User: The target is a bacterial BrnT family toxin.

Target sequence: MVLGDDLINIQGFEWDKGNLEHIEKHSVDYRECEEIFLNEPLLLSEDEAHSKIERRFQALGVTNERRLIFLAFTIRKNKIRVVSARDQNRKERKELQQGGGENYE

Starting nanobody: QVQLQESGGGLVQPGGSLRLSCIASGRTSSLYVMGWFRQVPGKERTFVSGIRLSDGRTYYVNSVKGRFTISRDRAKNTVYLQMNSLKPEDTAVYYCAARRRGLLYAYWGQGTQVTVSS

Predicted complex (target, then binder):
């Protein structure tokens, strides 16, 4: 699924002390977060439950070293702001395998 | 994987027109969006216009709506930006960019200079 028709102009990331420290709790490097948006497969969705005040999104993707990552993020000033990042669980890995094929054909 | 080659930039008077072209080569079947960004020295690149390759839907930043038109020739793997009613503030290096279904543009051309000056 591609949410990103209204996100046509995204061209970078917003990193600060807060979100960098948060992702380090799961031993995720900020560069790994950036990599999943350039690699395949990638499955994007909107988290409607958390999108009432600020639109919130989820990504399932893979790093350059093939680590499977779940990300929660928002968009600010056409930049991706990662809110949380961690390894995918079994259900998420299955979702990416099934849905990720659609994104890359 | 994918190479992008721009052409069509140049010097033009205010009110004039230019047409930019971008030819894509390589594994172009994986591309989902092609478009144009522009950059003024000392500032970050900004989006100008894009076209979704599956259905041809077009997108424009507000400052160019009604003046710029993006289009494509599917047979030539080419995207065009027709720029009419050019203003000095349109002066920039214009980059062709392309992305797969992810949110980030992964492929970029070398850029072509557009200068609008009397």
């Amino acid at each position: 699924m591609v949410l990103g028709d209204d996100l046509i102009n995204i061209q970078g990331f917003e990193w600060d002390k807060g979100n960098l420290e948060h992702i380090e709790k799961h031993s995720v490097d900020y560069r790994e977060c950036e990599e999943i948006f350039l690699n395949e497969p990638l499955l994007l969705s909107e988290d409607e439950a958390h999108s009432k005040i600020e639109r919130r999104f989820q990504a399932l993707g893979v790093t350059n070293e093939r680590r499977l990552i779940f990300l929660a993020f928002t968009i600010r000033k056409n930049k991706i702001r990662v809110v949380s990042a961690r390894d995918q669980n079994r259900k998420e890995r299955k979702e990416l395998q099934q849905g990720g094929g659609e994104n890359y054909e | 994987q994918v190479q992008l080659q721009e052409s069509g930039g140049g010097l033009v008077q205010p009110g004039g027109s230019l047409r930019l072209s971008c030819i894509a080569s390589g594994r172009t079947s994986s591309l989902y969006v092609m478009g144009w960004f522009r950059q003024v020295p000392g500032k970050e690149r900004t989006f100008v216009s894009g076209i979704r390759l599956s259905d041809g839907r077009t997108y424009y930043v507000n400052s160019v709506k009604g003046r710029f038109t993006i289009s494509r020739d599917r047979a030539k793997n080419t995207v065009y930006l027709q720029m009419n009613s050019l203003k000095p503030e349109d002066t920039a290096v214009y980059y062709c960019a392309a992305r797969r279904r992810g949110l980030l543009y992964a492929y970029w051309g070398q850029g072509t200079q557009v200068t609008v000056s009397s």

Advisor: All structures and outcomes here are computed rather than measured, with each effect inferred by comparing predicted interfaces.

User: Numbering each chain sequentially, what does L to I at position 104 in the nanobody's CDR3 do?

Advisor: The candidate outperforms the starting design in silico and becomes the running best. Leucine rests against the target's I10, F13, F37 and L38. Isoleucine keeps the last three and trades I10 for I80. Both are hydrophobic and equal in size, so branching nearer the backbone probably fits this patch better.

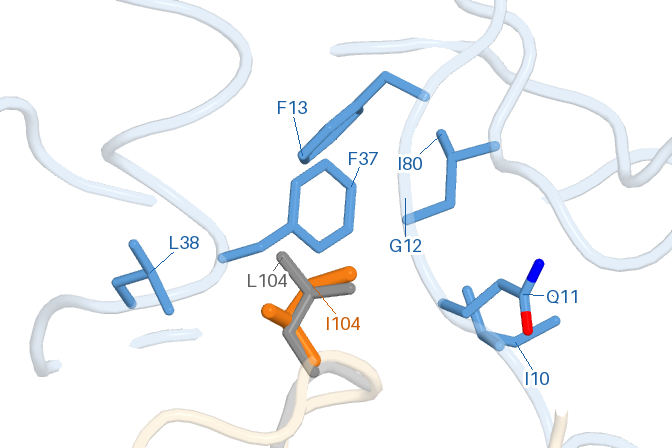
L to I at position 104 with target I10, F13, F37, L38 and I80; the old side chain is gray, the new one orange and the target blue. Here and below, any dashes link polar atoms that lie close in one sampled model; a bond that most other predictions lack is treated as absent in the text.

User: What about Y to T at position 59, in CDR2?

Advisor: Predicted binding is much weaker, so tyrosine stays. Both residues touch the target's I8, and the contacts alone don't explain the drop. A small threonine may cover that hydrophobic side chain less fully than a broad ring does.

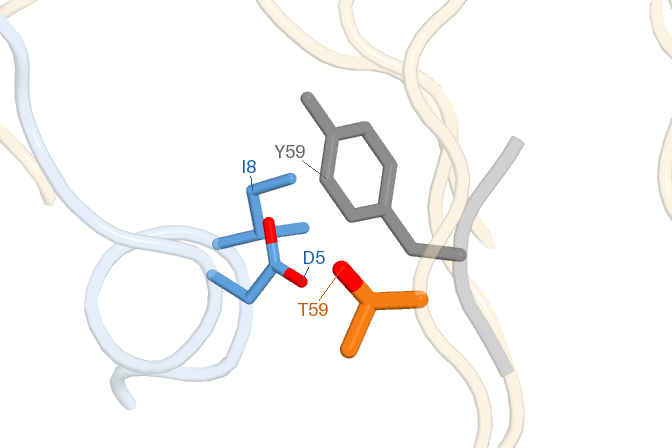
Y to T at position 59, with target D5 and I8.

User: How does V to I at position 33 fare alongside R to H at position 99?

Advisor: The pair scores far below the running best and is dropped. In CDR1, V33 lies against the target's I8, while R99 in CDR3 hydrogen-bonds to the backbone of target L7. The candidate has no reliable predicted arrangement. Isoleucine might crowd I8, or histidine might lack reach, but the effects can't be separated.

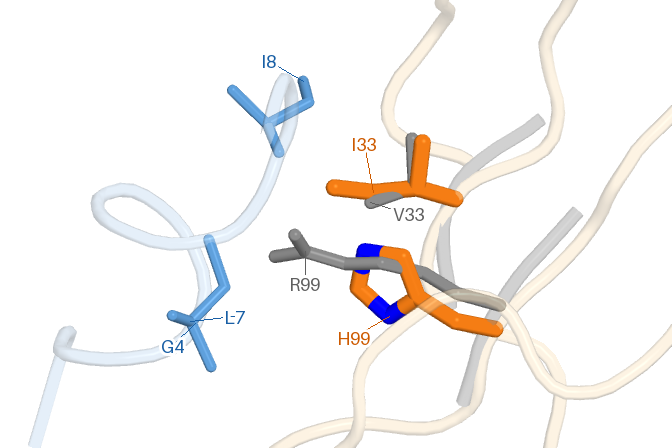
V to I at position 33 and R to H at position 99, with target G4, L7 and I8.

User: And S to P at position 29, with R to Y at position 57?

Advisor: Predicted binding is about the same, and neither edit is kept. S29 in CDR1 only grazes the target's E105, and proline makes no lasting contact. In CDR2, R57 forms a salt bridge with target D5, whereas tyrosine just brushes D5 and I8. Binder Y59 gains contact with target N9, and binder L103 with target F37, which may offset the lost charge pair.

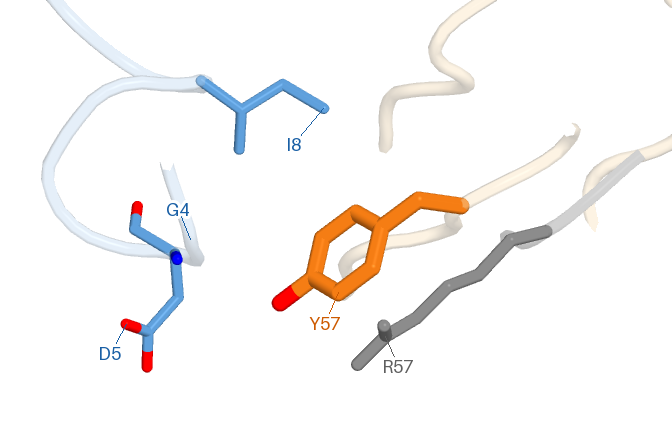
R to Y at position 57, with target G4, D5 and I8.

User: What happens with L to V at position 103 and Y to K at position 105?

Advisor: This candidate is predicted to bind far more weakly and is discarded. L103 in CDR3 nestles among the target's L7, I10, L44, F73 and I80, and nearby Y105 hydrogen-bonds to the backbone of target I8. After the edits, the model cannot place the nanobody with confidence. Shortening the leucine and swapping a ring for a flexible charge could each contribute.

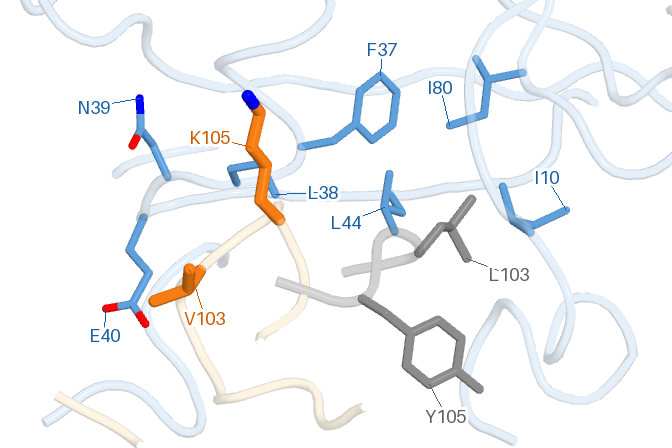
L to V at position 103 and Y to K at position 105, laid onto the earlier design's pose, with target I10, F37, L38, L44 and I80.

User: What about Y to N at position 32 plus R to S at position 101?

Advisor: The candidate scores level with the running best, which stays. Y32 in CDR1 hardly reaches the target's V2, and asparagine has no consistent partner. R101 in CDR3 leans on target N103, while serine only skims target E40 and L44. Binder R99 gains a hydrogen bond to the backbone of target G4. Neither original side chain seems essential at this stage.

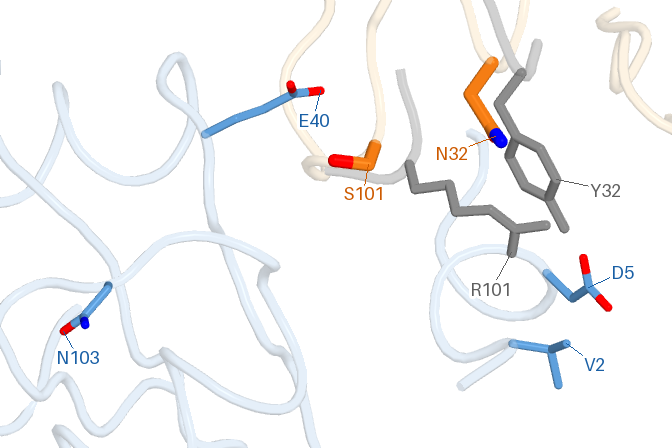
R to S at position 101 and Y to N at position 32, with target V2, D5, E40 and N103.

User: How does Y to M at position 59 compare?

Advisor: It underperforms in silico, so Y59 remains. Methionine keeps the contact with the target's I8 and adds N9, but binder L103 loses target I10. Its drop is smaller than threonine's, suggesting that a long hydrophobic chain partly substitutes for the ring.

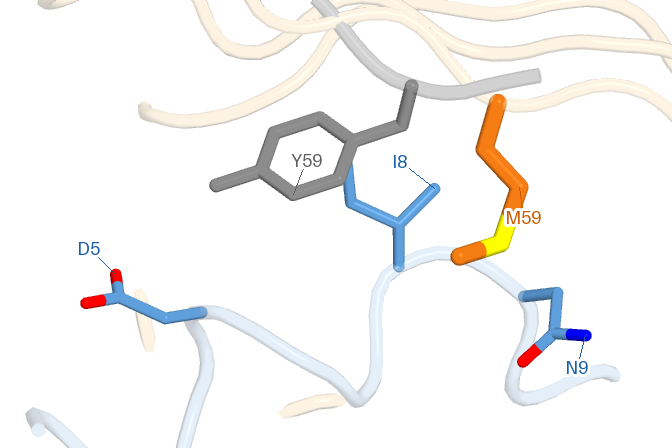
Y to M at position 59, with target D5, I8 and N9.

User: What does G to T at position 102, in CDR3, do?

Advisor: It is predicted to bind better and becomes the running best. Glycine scarcely touches the target's L42, whereas threonine settles against F37, L38 and N39. Binder R101 gains a backbone hydrogen bond to target E40 and binder L103 reaches target F37, although binder R100 and L103 stop packing against target E40 and I10, respectively. Threonine's methyl and hydroxyl plausibly suit this partly polar surface, and it may also steady the loop.

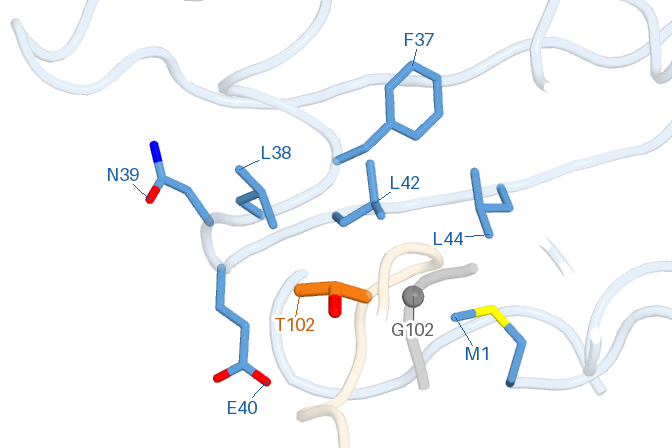
G to T at position 102, with target F37, L38, N39, E40 and L42.

User: And T to I at position 102?

Advisor: Predicted binding is far weaker, so threonine stays. Its contacts with the target's F37, L38 and N39 give way to a complex too uncertain to interpret. Isoleucine is bulkier and has no hydroxyl. Since even glycine does better, limited space is a plausible explanation.

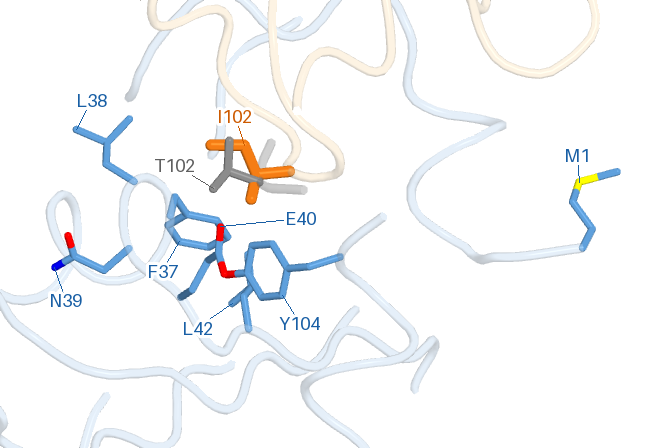
T to I at position 102, with target F37, L38, N39 and E40.

User: What about D to E at position 55, in CDR2?

Advisor: The candidate scores about the same and isn't carried forward. D55 sits near the target's E105, a potentially repulsive pairing, while glutamate keeps the negative charge but finds no steady partner. Binder R100 regains packing with target E40, and binder I104 gains packing and a backbone hydrogen bond with target F37. Binder Y59 loses target D5, and the changes appear to balance.

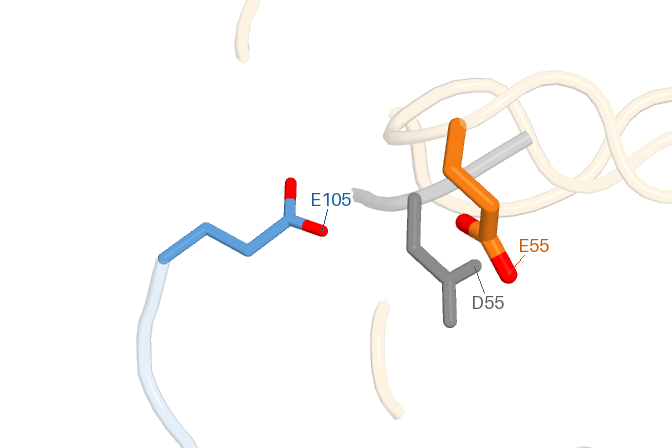
D to E at position 55, with target E105.

User: How does Y to M at position 105 fare?

Advisor: It is predicted to bind worse, so Y105 is retained. Tyrosine both lies against the target's I8 and hydrogen-bonds to its backbone. Methionine, lacking the ring and hydroxyl, only brushes target I8 and L38, and binder T102 loses target F37. Added contacts from binder L103 and I104 to target I10, and binder R100 to target E40, apparently don't compensate.

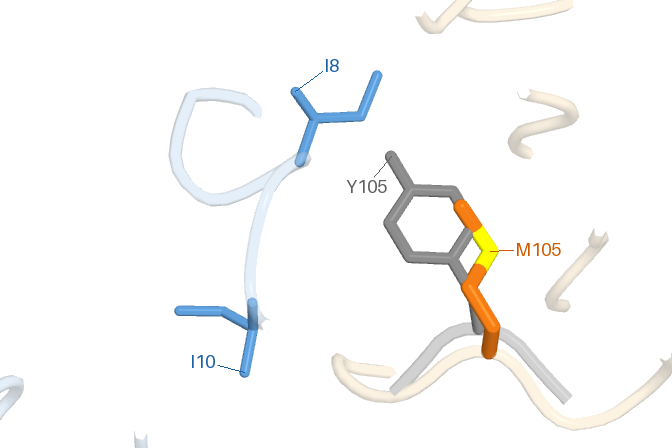
Y to M at position 105, with target I8 and I10.

User: What happens with Y to R at position 59 and R to H at position 101?

Advisor: Together they score far below the running best and are set aside. Y59 rests on the target's D5 and I8, and binder R101 makes a backbone hydrogen bond to target E40. No dependable binding geometry emerges after the edits. The earlier results at position 59 make losing tyrosine a suspect, but histidine's share is unknown.

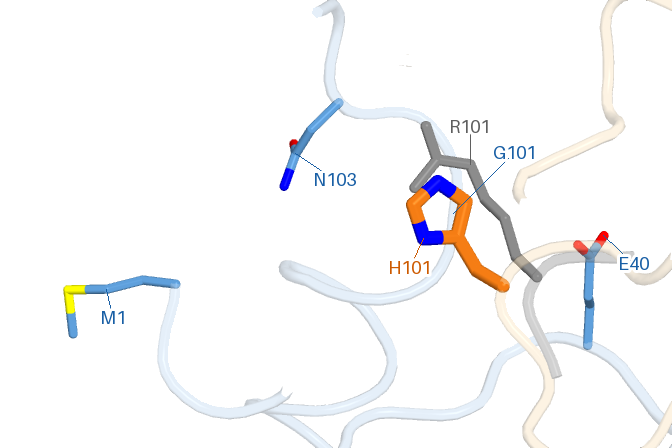
R to H at position 101, with target M1, E40, G101 and N103.

User: And R to E at position 99, with I to V at position 104?

Advisor: Predicted binding is essentially unchanged, so the running best stands. Glutamate loses arginine's hydrogen bond to the backbone of target L7. The smaller valine touches the target's F13 and F37, where isoleucine touches G12, F13, L38 and I80. The nanobody also shifts, losing hydrogen bonds to target Q11 and E40 while binder R100 gains one to the backbone of target F37. This rearrangement may compensate, and R99 appears replaceable in this combination.

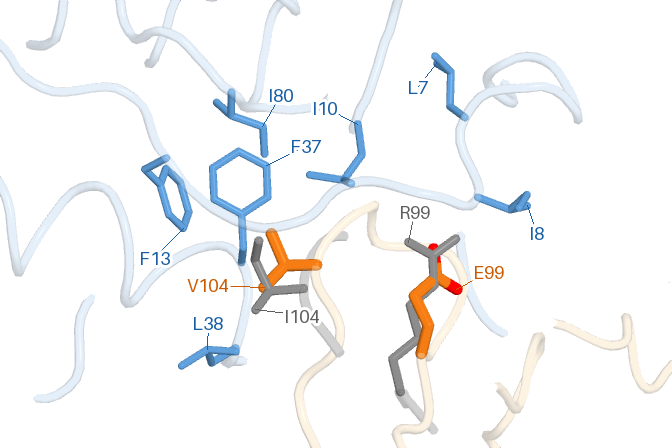
I to V at position 104 and R to E at position 99, with target L7, F13, F37, L38 and I80.

User: What about R to G at position 100 and L to V at position 103?

Advisor: The pair underperforms badly in silico and is dropped. Glycine removes the salt bridge to the target's E40. Valine keeps target L7 and F37 but loses L44, F73, I80 and the backbone hydrogen bond with F37. It seems too short for this hydrophobic pocket, though the missing charge and a looser loop could also matter.

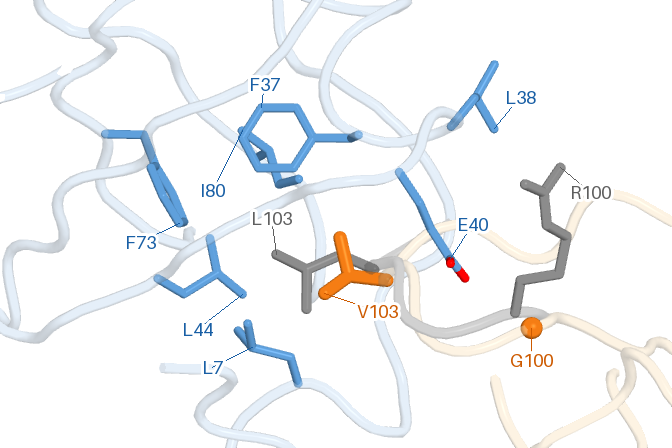
L to V at position 103 and R to G at position 100, with target L7, F37, E40, L44, F73 and I80.

User: How do Y to S at position 32 and D to S at position 55 compare?

Advisor: The candidate is predicted to bind more tightly and becomes the running best. Y32 grazes the target's E105, and D55 puts a like charge near it. Neither serine makes a lasting target contact, but binder R101 now meets target Y104, and binder I104 gains packing and a backbone hydrogen bond with target F37. Less bulk or less repulsion may help, though neither edit can be credited alone.

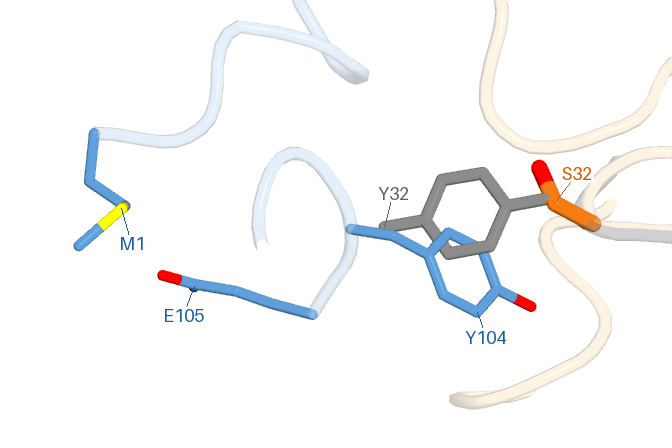
Y to S at position 32, with target M1, Y104 and E105.

User: What does L to S at position 103 do?

Advisor: Predicted binding is much weaker, so leucine stays. It packs among the target's L7, F37, L44, F73 and I80 and shares a backbone hydrogen bond with F37. Small, polar serine only skims target L7, F37, L42 and L44, and binder contacts with target D5, N39 and E40 are lost too. This single edit supports the inference that the pocket needs a sizeable hydrophobic side chain.

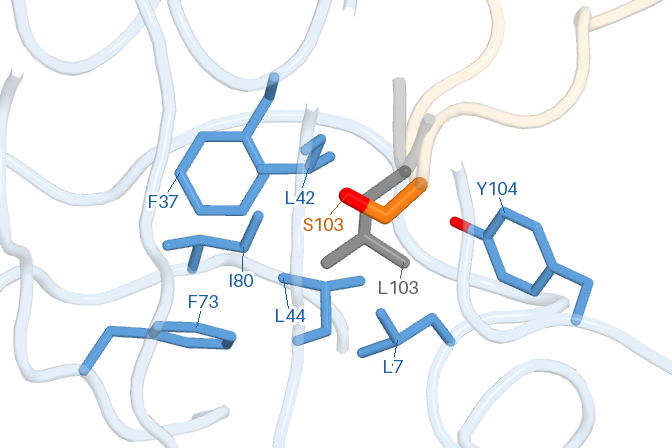
L to S at position 103, with target L7, F37, L44, F73 and I80.

User: Which design is best overall?

Advisor: The one carrying S32, S55, T102 and I104, which is predicted to bind far better than the start.

Final sequence: QVQLQESGGGLVQPGGSLRLSCIASGRTSSLSVMGWFRQVPGKERTFVSGIRLSSGRTYYVNSVKGRFTISRDRAKNTVYLQMNSLKPEDTAVYYCAARRRTLIYAYWGQGTQVTVSS

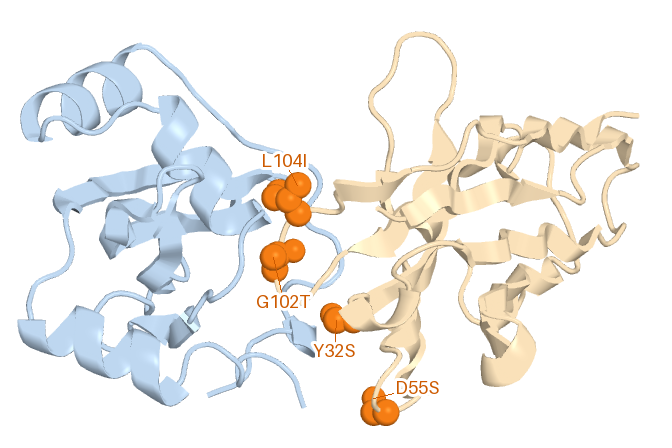
The final complex, with the target pale blue, the binder pale orange and side chains that differ from the start as orange spheres.

User: What does this target want from a binder?

Advisor: The predictions favor a CDR3 that fills the hydrophobic surface around target F37 and bonds to its backbone. That means compact threonine at binder position 102, leucine at 103 reaching target L44, F73 and I80, and isoleucine at 104 against target F13 and L38.

They also favor tyrosines at binder positions 59 and 105, covering target I8 and offering hydrogen bonds. Binder V33 and F47 add packing there, while salt bridges join binder R52 and R57 to target D5, and binder E44 to target K79. Serines at binder positions 32 and 55 are favored as a pair.

The predictions argue against extra bulk at 102, shorter or polar side chains at 103, and replacing either of those tyrosines.